# An antibody Fv against acyl carrier protein

The Fv covers a largely helical surface of acyl carrier protein, where nonpolar side chains lie among charged ones beside a loop carrying a proline and an aspartate. All structures here are predicted, and every change in binding is computed from them rather than measured.

Target sequence: MASAFRSTVLRHIRVPISQSSSSNGSRLTAVRSMSSHGDDHLDKHEVVGRVLDVVKSFPKVDPSKVTPDVHFQKDLGLDSLDTVEIVMALEEEFKLEIPDKEADKIDSCPLAIEYIYNHPMAS

Starting design: VH: QVQLQQSGPRLVRPSQTLSLTCAISGGSSSPIIIVYSWIRQSPSRGLEWLGRTYEVLDFLDDYAVSVKSRITVNPDTSRNQFTLQLNSVTPEDTALYYCARSDITDVDNPHAFEYWGQGTLVTVSS VL: QSALTQPASVSGSPGQSITISCTGTSSDVIRDDDLSWYQQHPDKAPKVLLYEVSKRPSGVSSRFSGSKSGNTASLTISGLQAEDQADYHCSSRVGNQFTVFGGGTKLTVL

Predicted structure:
Amino acid sequence: MASAFRSTVLRHIRVPISQSSSSNGSRLTAVRSMSSHGDDHLDKHEVVGRVLDVVKSFPKVDPSKVTPDVHFQKDLGLDSLDTVEIVMALEEEFKLEIPDKEADKIDSCPLAIEYIYNHPMAS
Amino acid sequence: QVQLQQSGPRLVRPSQTLSLTCAISGGSSSPIIIVYSWIRQSPSRGLEWLGRTYEVLDFLDDYAVSVKSRITVNPDTSRNQFTLQLNSVTPEDTALYYCARSDITDVDNPHAFEYWGQGTLVTVSS
Amino acid sequence: QSALTQPASVSGSPGQSITISCTGTSSDVIRDDDLSWYQQHPDKAPKVLLYEVSKRPSGVSSRFSGSKSGNTASLTISGLQAEDQADYHCSSRVGNQFTVFGGGTKLTVL
Repeated sequence: MASAFRSTVLRHIRVPISQSSSSNGSRLTAVRSMSSHGDDHLDKHEVVGRVLDVVKSFPKVDPSKVTPDVHFQKDLGLDSLDTVEIVMALEEEFKLEIPDKEADKIDSCPLAIEYIYNHPMAS
Repeated sequence: QVQLQQSGPRLVRPSQTLSLTCAISGGSSSPIIIVYSWIRQSPSRGLEWLGRTYEVLDFLDDYAVSVKSRITVNPDTSRNQFTLQLNSVTPEDTALYYCARSDITDVDNPHAFEYWGQGTLVTVSS
Repeated sequence: QSALTQPASVSGSPGQSITISCTGTSSDVIRDDDLSWYQQHPDKAPKVLLYEVSKRPSGVSSRFSGSKSGNTASLTISGLQAEDQADYHCSSRVGNQFTVFGGGTKLTVL
């Protein structure tokens, strides 16, 4: 269920910003490539900050309730579809493809931070 | 083993600011998130959580409604410590003050206070 | 007044089991993911016994167990020992923003 559902939702969330992608994507890719080349891991404070920014930007979320220890459903009132959409937004932010079985486990900010921080390909 | 060592005055006059410091030492674990809190204890109110901050300085602090207008909790990662400032104290702020730390890991996501300082008894009196 | 109600005192004899309750109000419902129990001996800081209702940190005896039914949590101490004589506090997150402690329960052994 979650994997098929994620694929459908991915099309809606990952609508490319083609104007921005064609020029900004090239600059972003170059910067991230250079950063990744000299440093295999993102700094933890950077990962925490970027994860929280993604969660705060989610339409149903009250930004004032977002802290590094929140659970998406229990603390932010999100449903399982919202959780899938947040994980997909995180994939896009960090340029990852998270396998469905791992994505299904990410239901909180701590778990998202742990997965991303320890992922060798996160950028 | 993580240890919390408190310091600060034991006597503060009414209307002044109570300032306490908690120094962190020891430990080798790398939790996902570290949360620092201040908790106080008095005979009339029991244990009372006052507020918390995170290791990361750029994130929202969270304070108890009863002290929200008067309290600041500040981490100081360069000195491996965090502080409490409570403004405009009254005799009702007389209590035993504790600092505490909560570690959040991938297996546990509790708001439990795993590490405690030794306690500082603060008397607010003229 | 605390949003979490505990009995002021309980007592038991060595070897017996005792249970300490912690009850929220209708408006202050206990959350499973935040419910903790602390033991406090005289002149000492509290020590966590249980978190998330029933989980024990490393080094805490299996004589301490926890459960929750509805809006009432319970700490059970089996095989009561003299060193279990202490104050016991529950805590839980109430609403979205802070931790609340119960009023505490003084356990007297024999």

Numbering runs sequentially along each chain. Antibody residues are marked heavy or light, and unmarked residues belong to the target. Each variant is compared with the parent, the best design so far.

## Heavy CDR2 and the light CDR1 edge

Problem: What does heavy V56→I do in CDR2?

Solution: It is predicted to be tolerated, ranking about level with the parent, which stays. Valine rests against H45. Isoleucine, one carbon larger, also reaches V48 in a shifted pose, without a clear benefit.

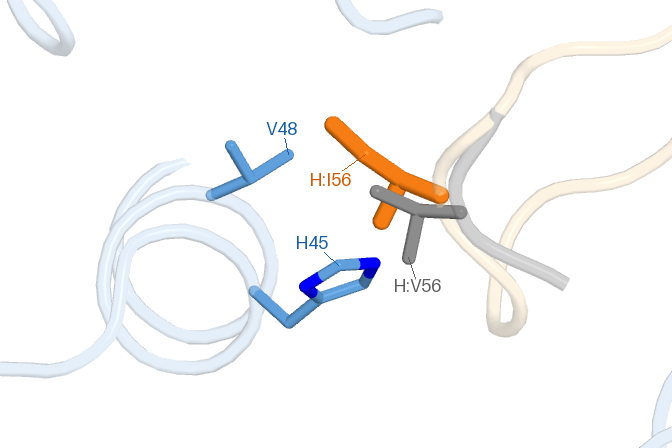
Heavy V56→I near H45 and V48, with the old binder laid onto the new pose (old side chain gray, new orange, target residues blue). These views use one predicted model apiece and draw its polar contacts as dashes; the text follows the consensus of the predictions, so the two can differ.

Problem: How does heavy F59→W fare in the same loop?

Solution: The modelled interaction gets much weaker. Phenylalanine lies against L52, whereas the tryptophan variant cannot be placed reliably. The larger ring may not fit beside this helix.

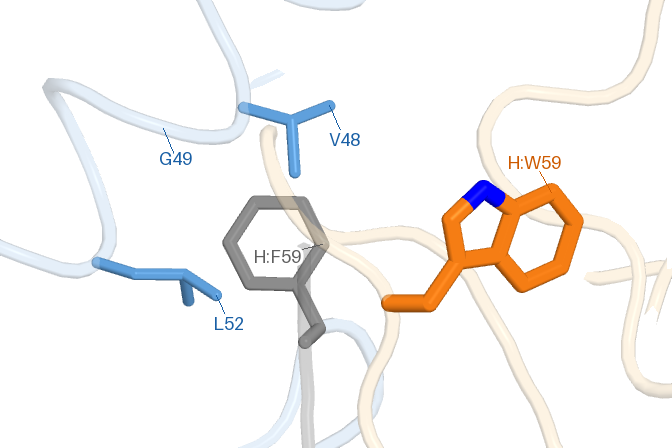
Heavy F59→W laid onto the parent's pose, with V48, G49 and L52.

Problem: What about its neighbour, with heavy L60→V?

Solution: This is predicted to be very damaging. Leucine has no stable target contact in this parent, yet valine leaves the binding position uncertain. The contacts do not explain the loss.

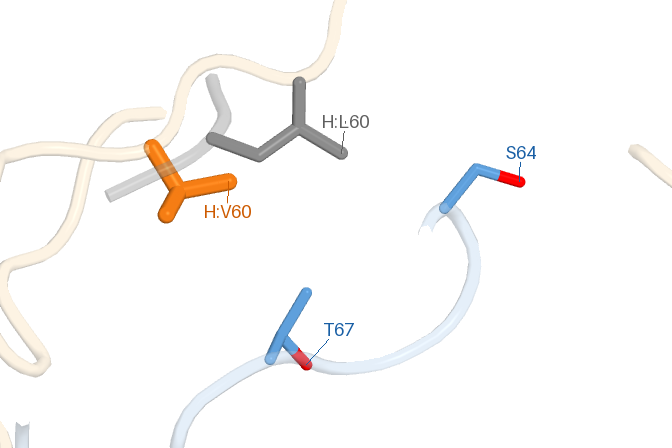
Heavy L60→V overlaid on the parent's pose, with S64 and T67.

Problem: What follows from heavy R52→A in CDR2?

Solution: The modelled interaction weakens. Arginine forms a salt bridge with D69, and the alanine variant has no dependable placement. Losing the positive charge opposite this aspartate is a likely cause.

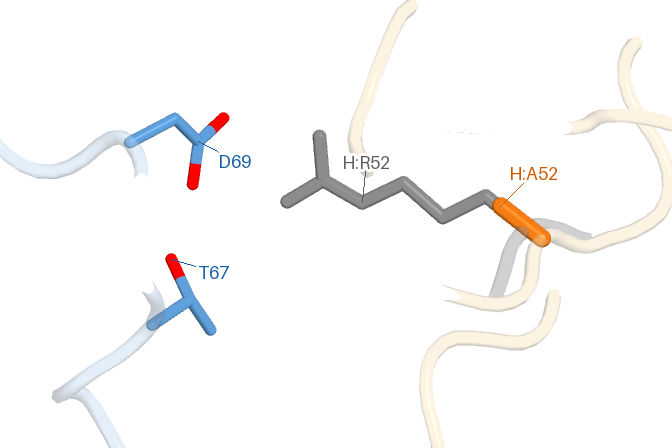
Heavy R52→A on the parent's pose, with T67 and D69.

Problem: How does light D33→L affect CDR1?

Solution: It is predicted to be damaging. Aspartate only grazes K74, and with leucine the pose becomes unreliable. A nonpolar side chain may suit this charged edge poorly.

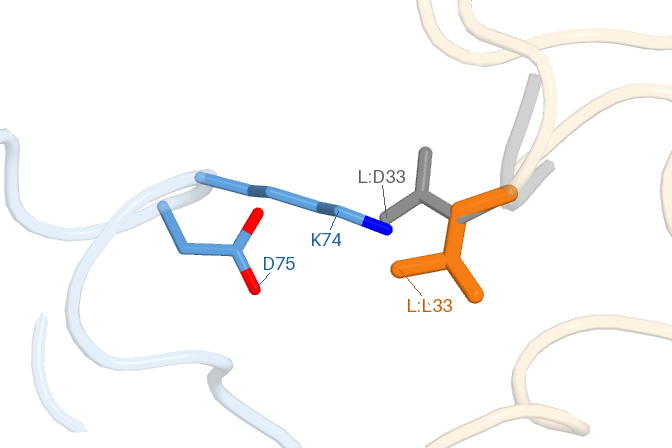
Light D33→L laid onto the parent's pose, with K74 and D75.

Problem: Back in CDR2, what does heavy L57→I change?

Solution: The modelled interaction gets stronger, and this variant becomes the parent. Leucine makes no consistent contact, while isoleucine settles against V48 and L52. The pose shifts, and heavy D106 stops pressing on the similarly charged E114. Branching nearer the backbone may fit the nonpolar helix face better, and easing the acidic pairing may also help.

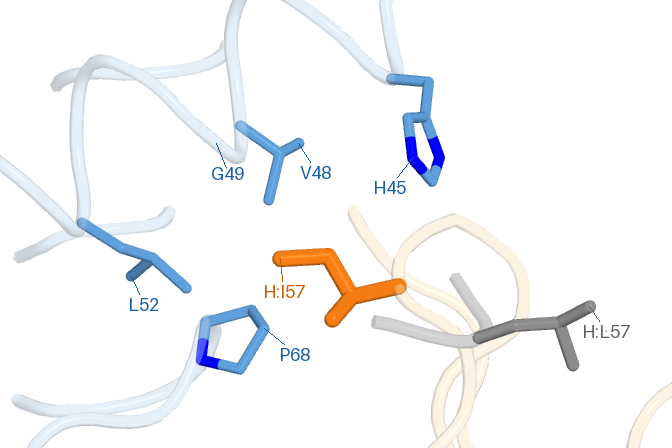
Heavy L57→I with H45, V48, G49, L52 and P68.

## Around the target's aspartates

Problem: What happens when light R31→E reverses a charge in CDR1?

Solution: The modelled interaction gets weaker. Arginine's salt bridge to D75 disappears, and glutamate finds no lasting partner. In the shifted pose, light R93 pairs with D69 and light N96 hydrogen-bonds to the D75 backbone, but light D32 approaches the negative charge of D75. The new bonds apparently fail to cover the cost.

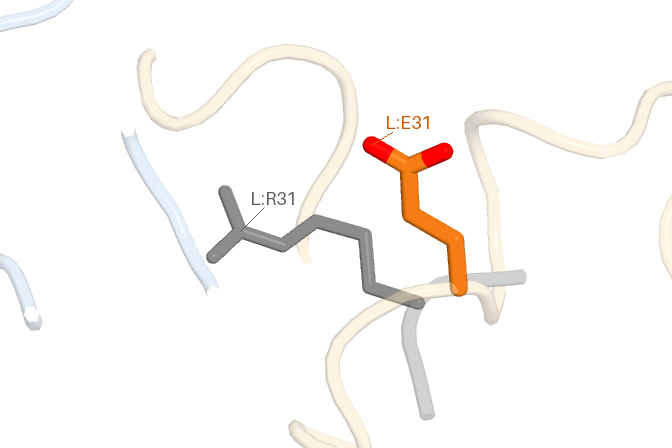
Light R31→E, with the old binder laid onto the new pose and no target residue close enough to draw.

Problem: What is the effect of heavy I104→E in CDR3?

Solution: The replacement is predicted to be severely damaging. Isoleucine sits against D69 and P110, while the glutamate variant has no trustworthy pose. An acid here probably both spoils the nonpolar contact and repels D69.

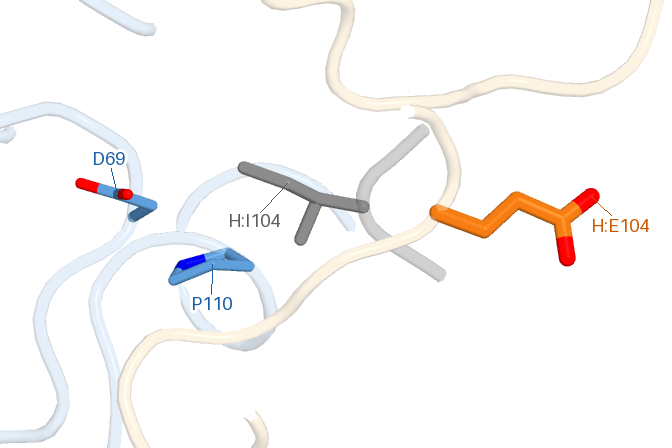
Heavy I104→E overlaid on the parent's pose, with D69 and P110.

Problem: How does heavy Y54→R in CDR2 compare?

Solution: The modelled interaction becomes far weaker. Tyrosine covers T67, P68 and D69 and hydrogen-bonds to D69. With arginine, no reliable arrangement emerges. Although its charge complements D69, it probably cannot replace the ring's broad contact with the loop.

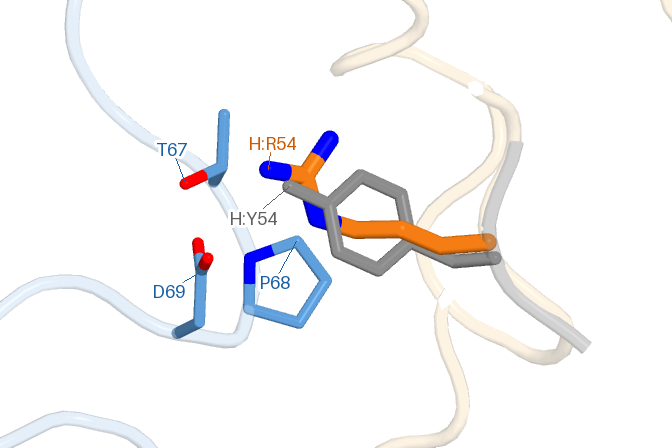
Heavy Y54→R on the parent's pose, with T67, P68 and D69.

## Beside target P68

Problem: What does heavy I33→M do in CDR1?

Solution: It is predicted to be damaging. Isoleucine touches P68, and methionine reaches P68, D69 and P110 in a different pose. More contacts need not mean a better fit, and the longer, flexible chain may disturb the parent's arrangement.

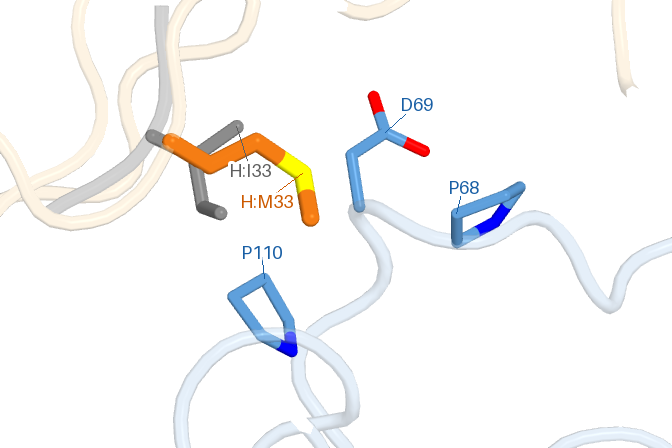
Heavy I33→M with P68, D69 and P110, the old binder laid onto the new pose.

Problem: What comes of heavy L60→Q in CDR2?

Solution: The modelled interaction weakens. In the current parent, leucine lies against T67 and P68, and the polar glutamine keeps neither contact. As the pose shifts, heavy V56 and heavy I57 meet H45 and heavy F59 meets L52, apparently without compensating.

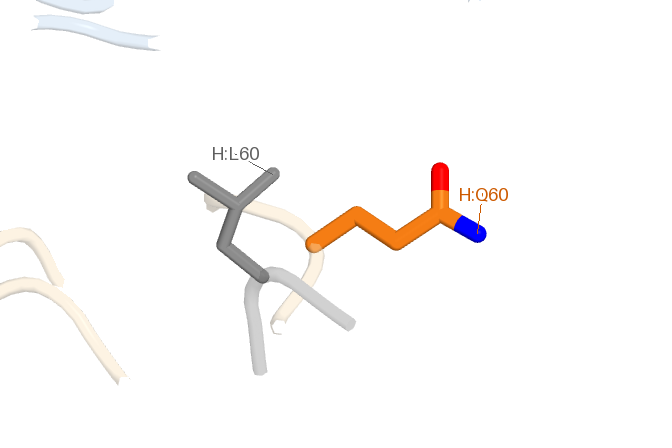
Heavy L60→Q, with the old binder laid onto the new pose and no target residue within drawing range.

Problem: And heavy L60→K?

Solution: Lysine is predicted to be highly damaging. Where leucine meets T67 and P68, this variant cannot be positioned with confidence. Since valine and glutamine also lose ground, the position seems to need both leucine's reach and its nonpolar character.

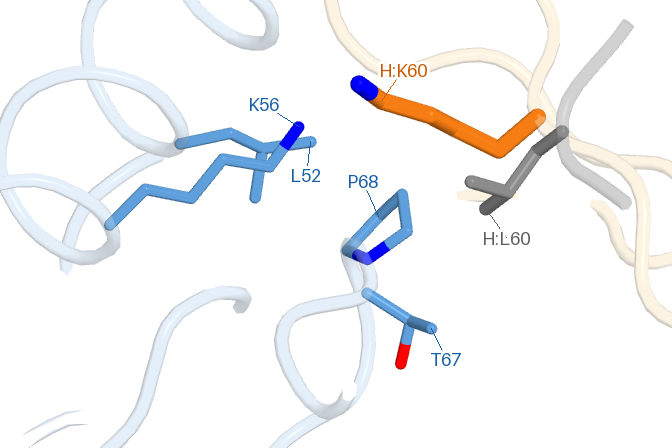
Heavy L60→K laid onto the parent's pose, with L52, K56, T67 and P68.

## Charged positions in heavy CDR2

Problem: What does shortening an acid with heavy E55→D do?

Solution: It is predicted to be advantageous and is carried into the new parent. Glutamate has no persistent target contact, whereas the aspartate residue makes a backbone hydrogen bond with H45. Heavy I33 also gains contact with P110. With the charge unchanged, the benefit may come from how the loop sits.

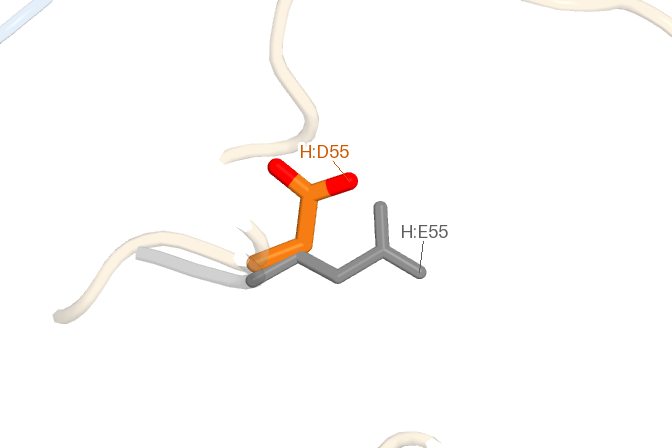
Heavy E55→D, with no target residue near enough to be drawn.

Problem: What does exchanging bases with heavy R52→K do?

Solution: The modelled interaction gets stronger, and the replacement is kept. In this parent arginine only brushes D69, as does lysine. Elsewhere, hydrogen bonds to the target backbone form from heavy N109 to D69, light R31 to K74 and light N96 to K65, while heavy L60 leaves T67. Lysine may let other loops settle while retaining the charge that alanine removes.

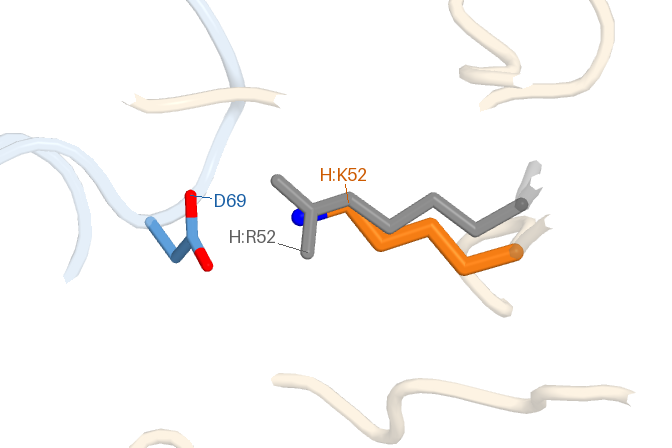
Heavy R52→K beside D69.

## The whole interface

The best design carries heavy L57→I + heavy E55→D + heavy R52→K. Its modelled interaction is far stronger than that of the starting design, and its interface is predicted with confidence.

Final design: VH: QVQLQQSGPRLVRPSQTLSLTCAISGGSSSPIIIVYSWIRQSPSRGLEWLGKTYDVIDFLDDYAVSVKSRITVNPDTSRNQFTLQLNSVTPEDTALYYCARSDITDVDNPHAFEYWGQGTLVTVSS VL: QSALTQPASVSGSPGQSITISCTGTSSDVIRDDDLSWYQQHPDKAPKVLLYEVSKRPSGVSSRFSGSKSGNTASLTISGLQAEDQADYHCSSRVGNQFTVFGGGTKLTVL

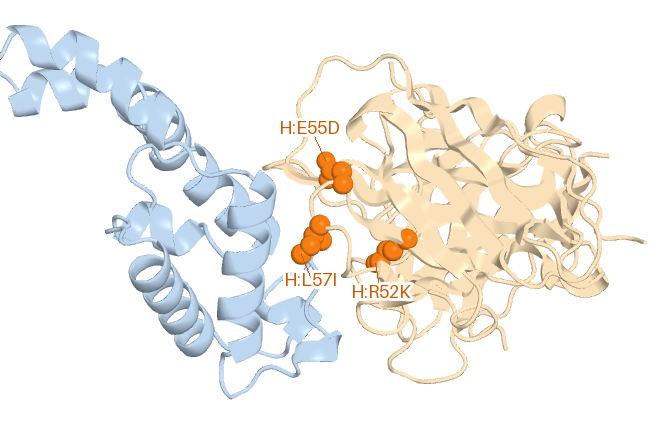
The final complex, with the target pale blue, the binder pale orange and the side chains that differ from the start as orange spheres.

The predictions favor branched nonpolar side chains against the target's helices and prolines: heavy I57 and heavy V56 at V48, heavy I33 at P68 and P110, and heavy I104 at D69 and P110. Heavy I32 also lies against P110, I113 and E114, though no variant tests it. Aromatic heavy Y54 suits the loop at P68 and D69, and leucine is the best residue tried at heavy 60.

Among charged positions, they favor aspartate at heavy 55 and light 33, lysine at heavy 52, and arginine at light 31, which joins light R93 in pairing with D75. They disfavor new acids facing D69 or D75, alanine at heavy 52, arginine at heavy 54, methionine at heavy 33 and tryptophan at heavy 59. Every predicted gain here keeps a side chain's chemical class while adjusting its shape, though such similarity alone does not ensure one.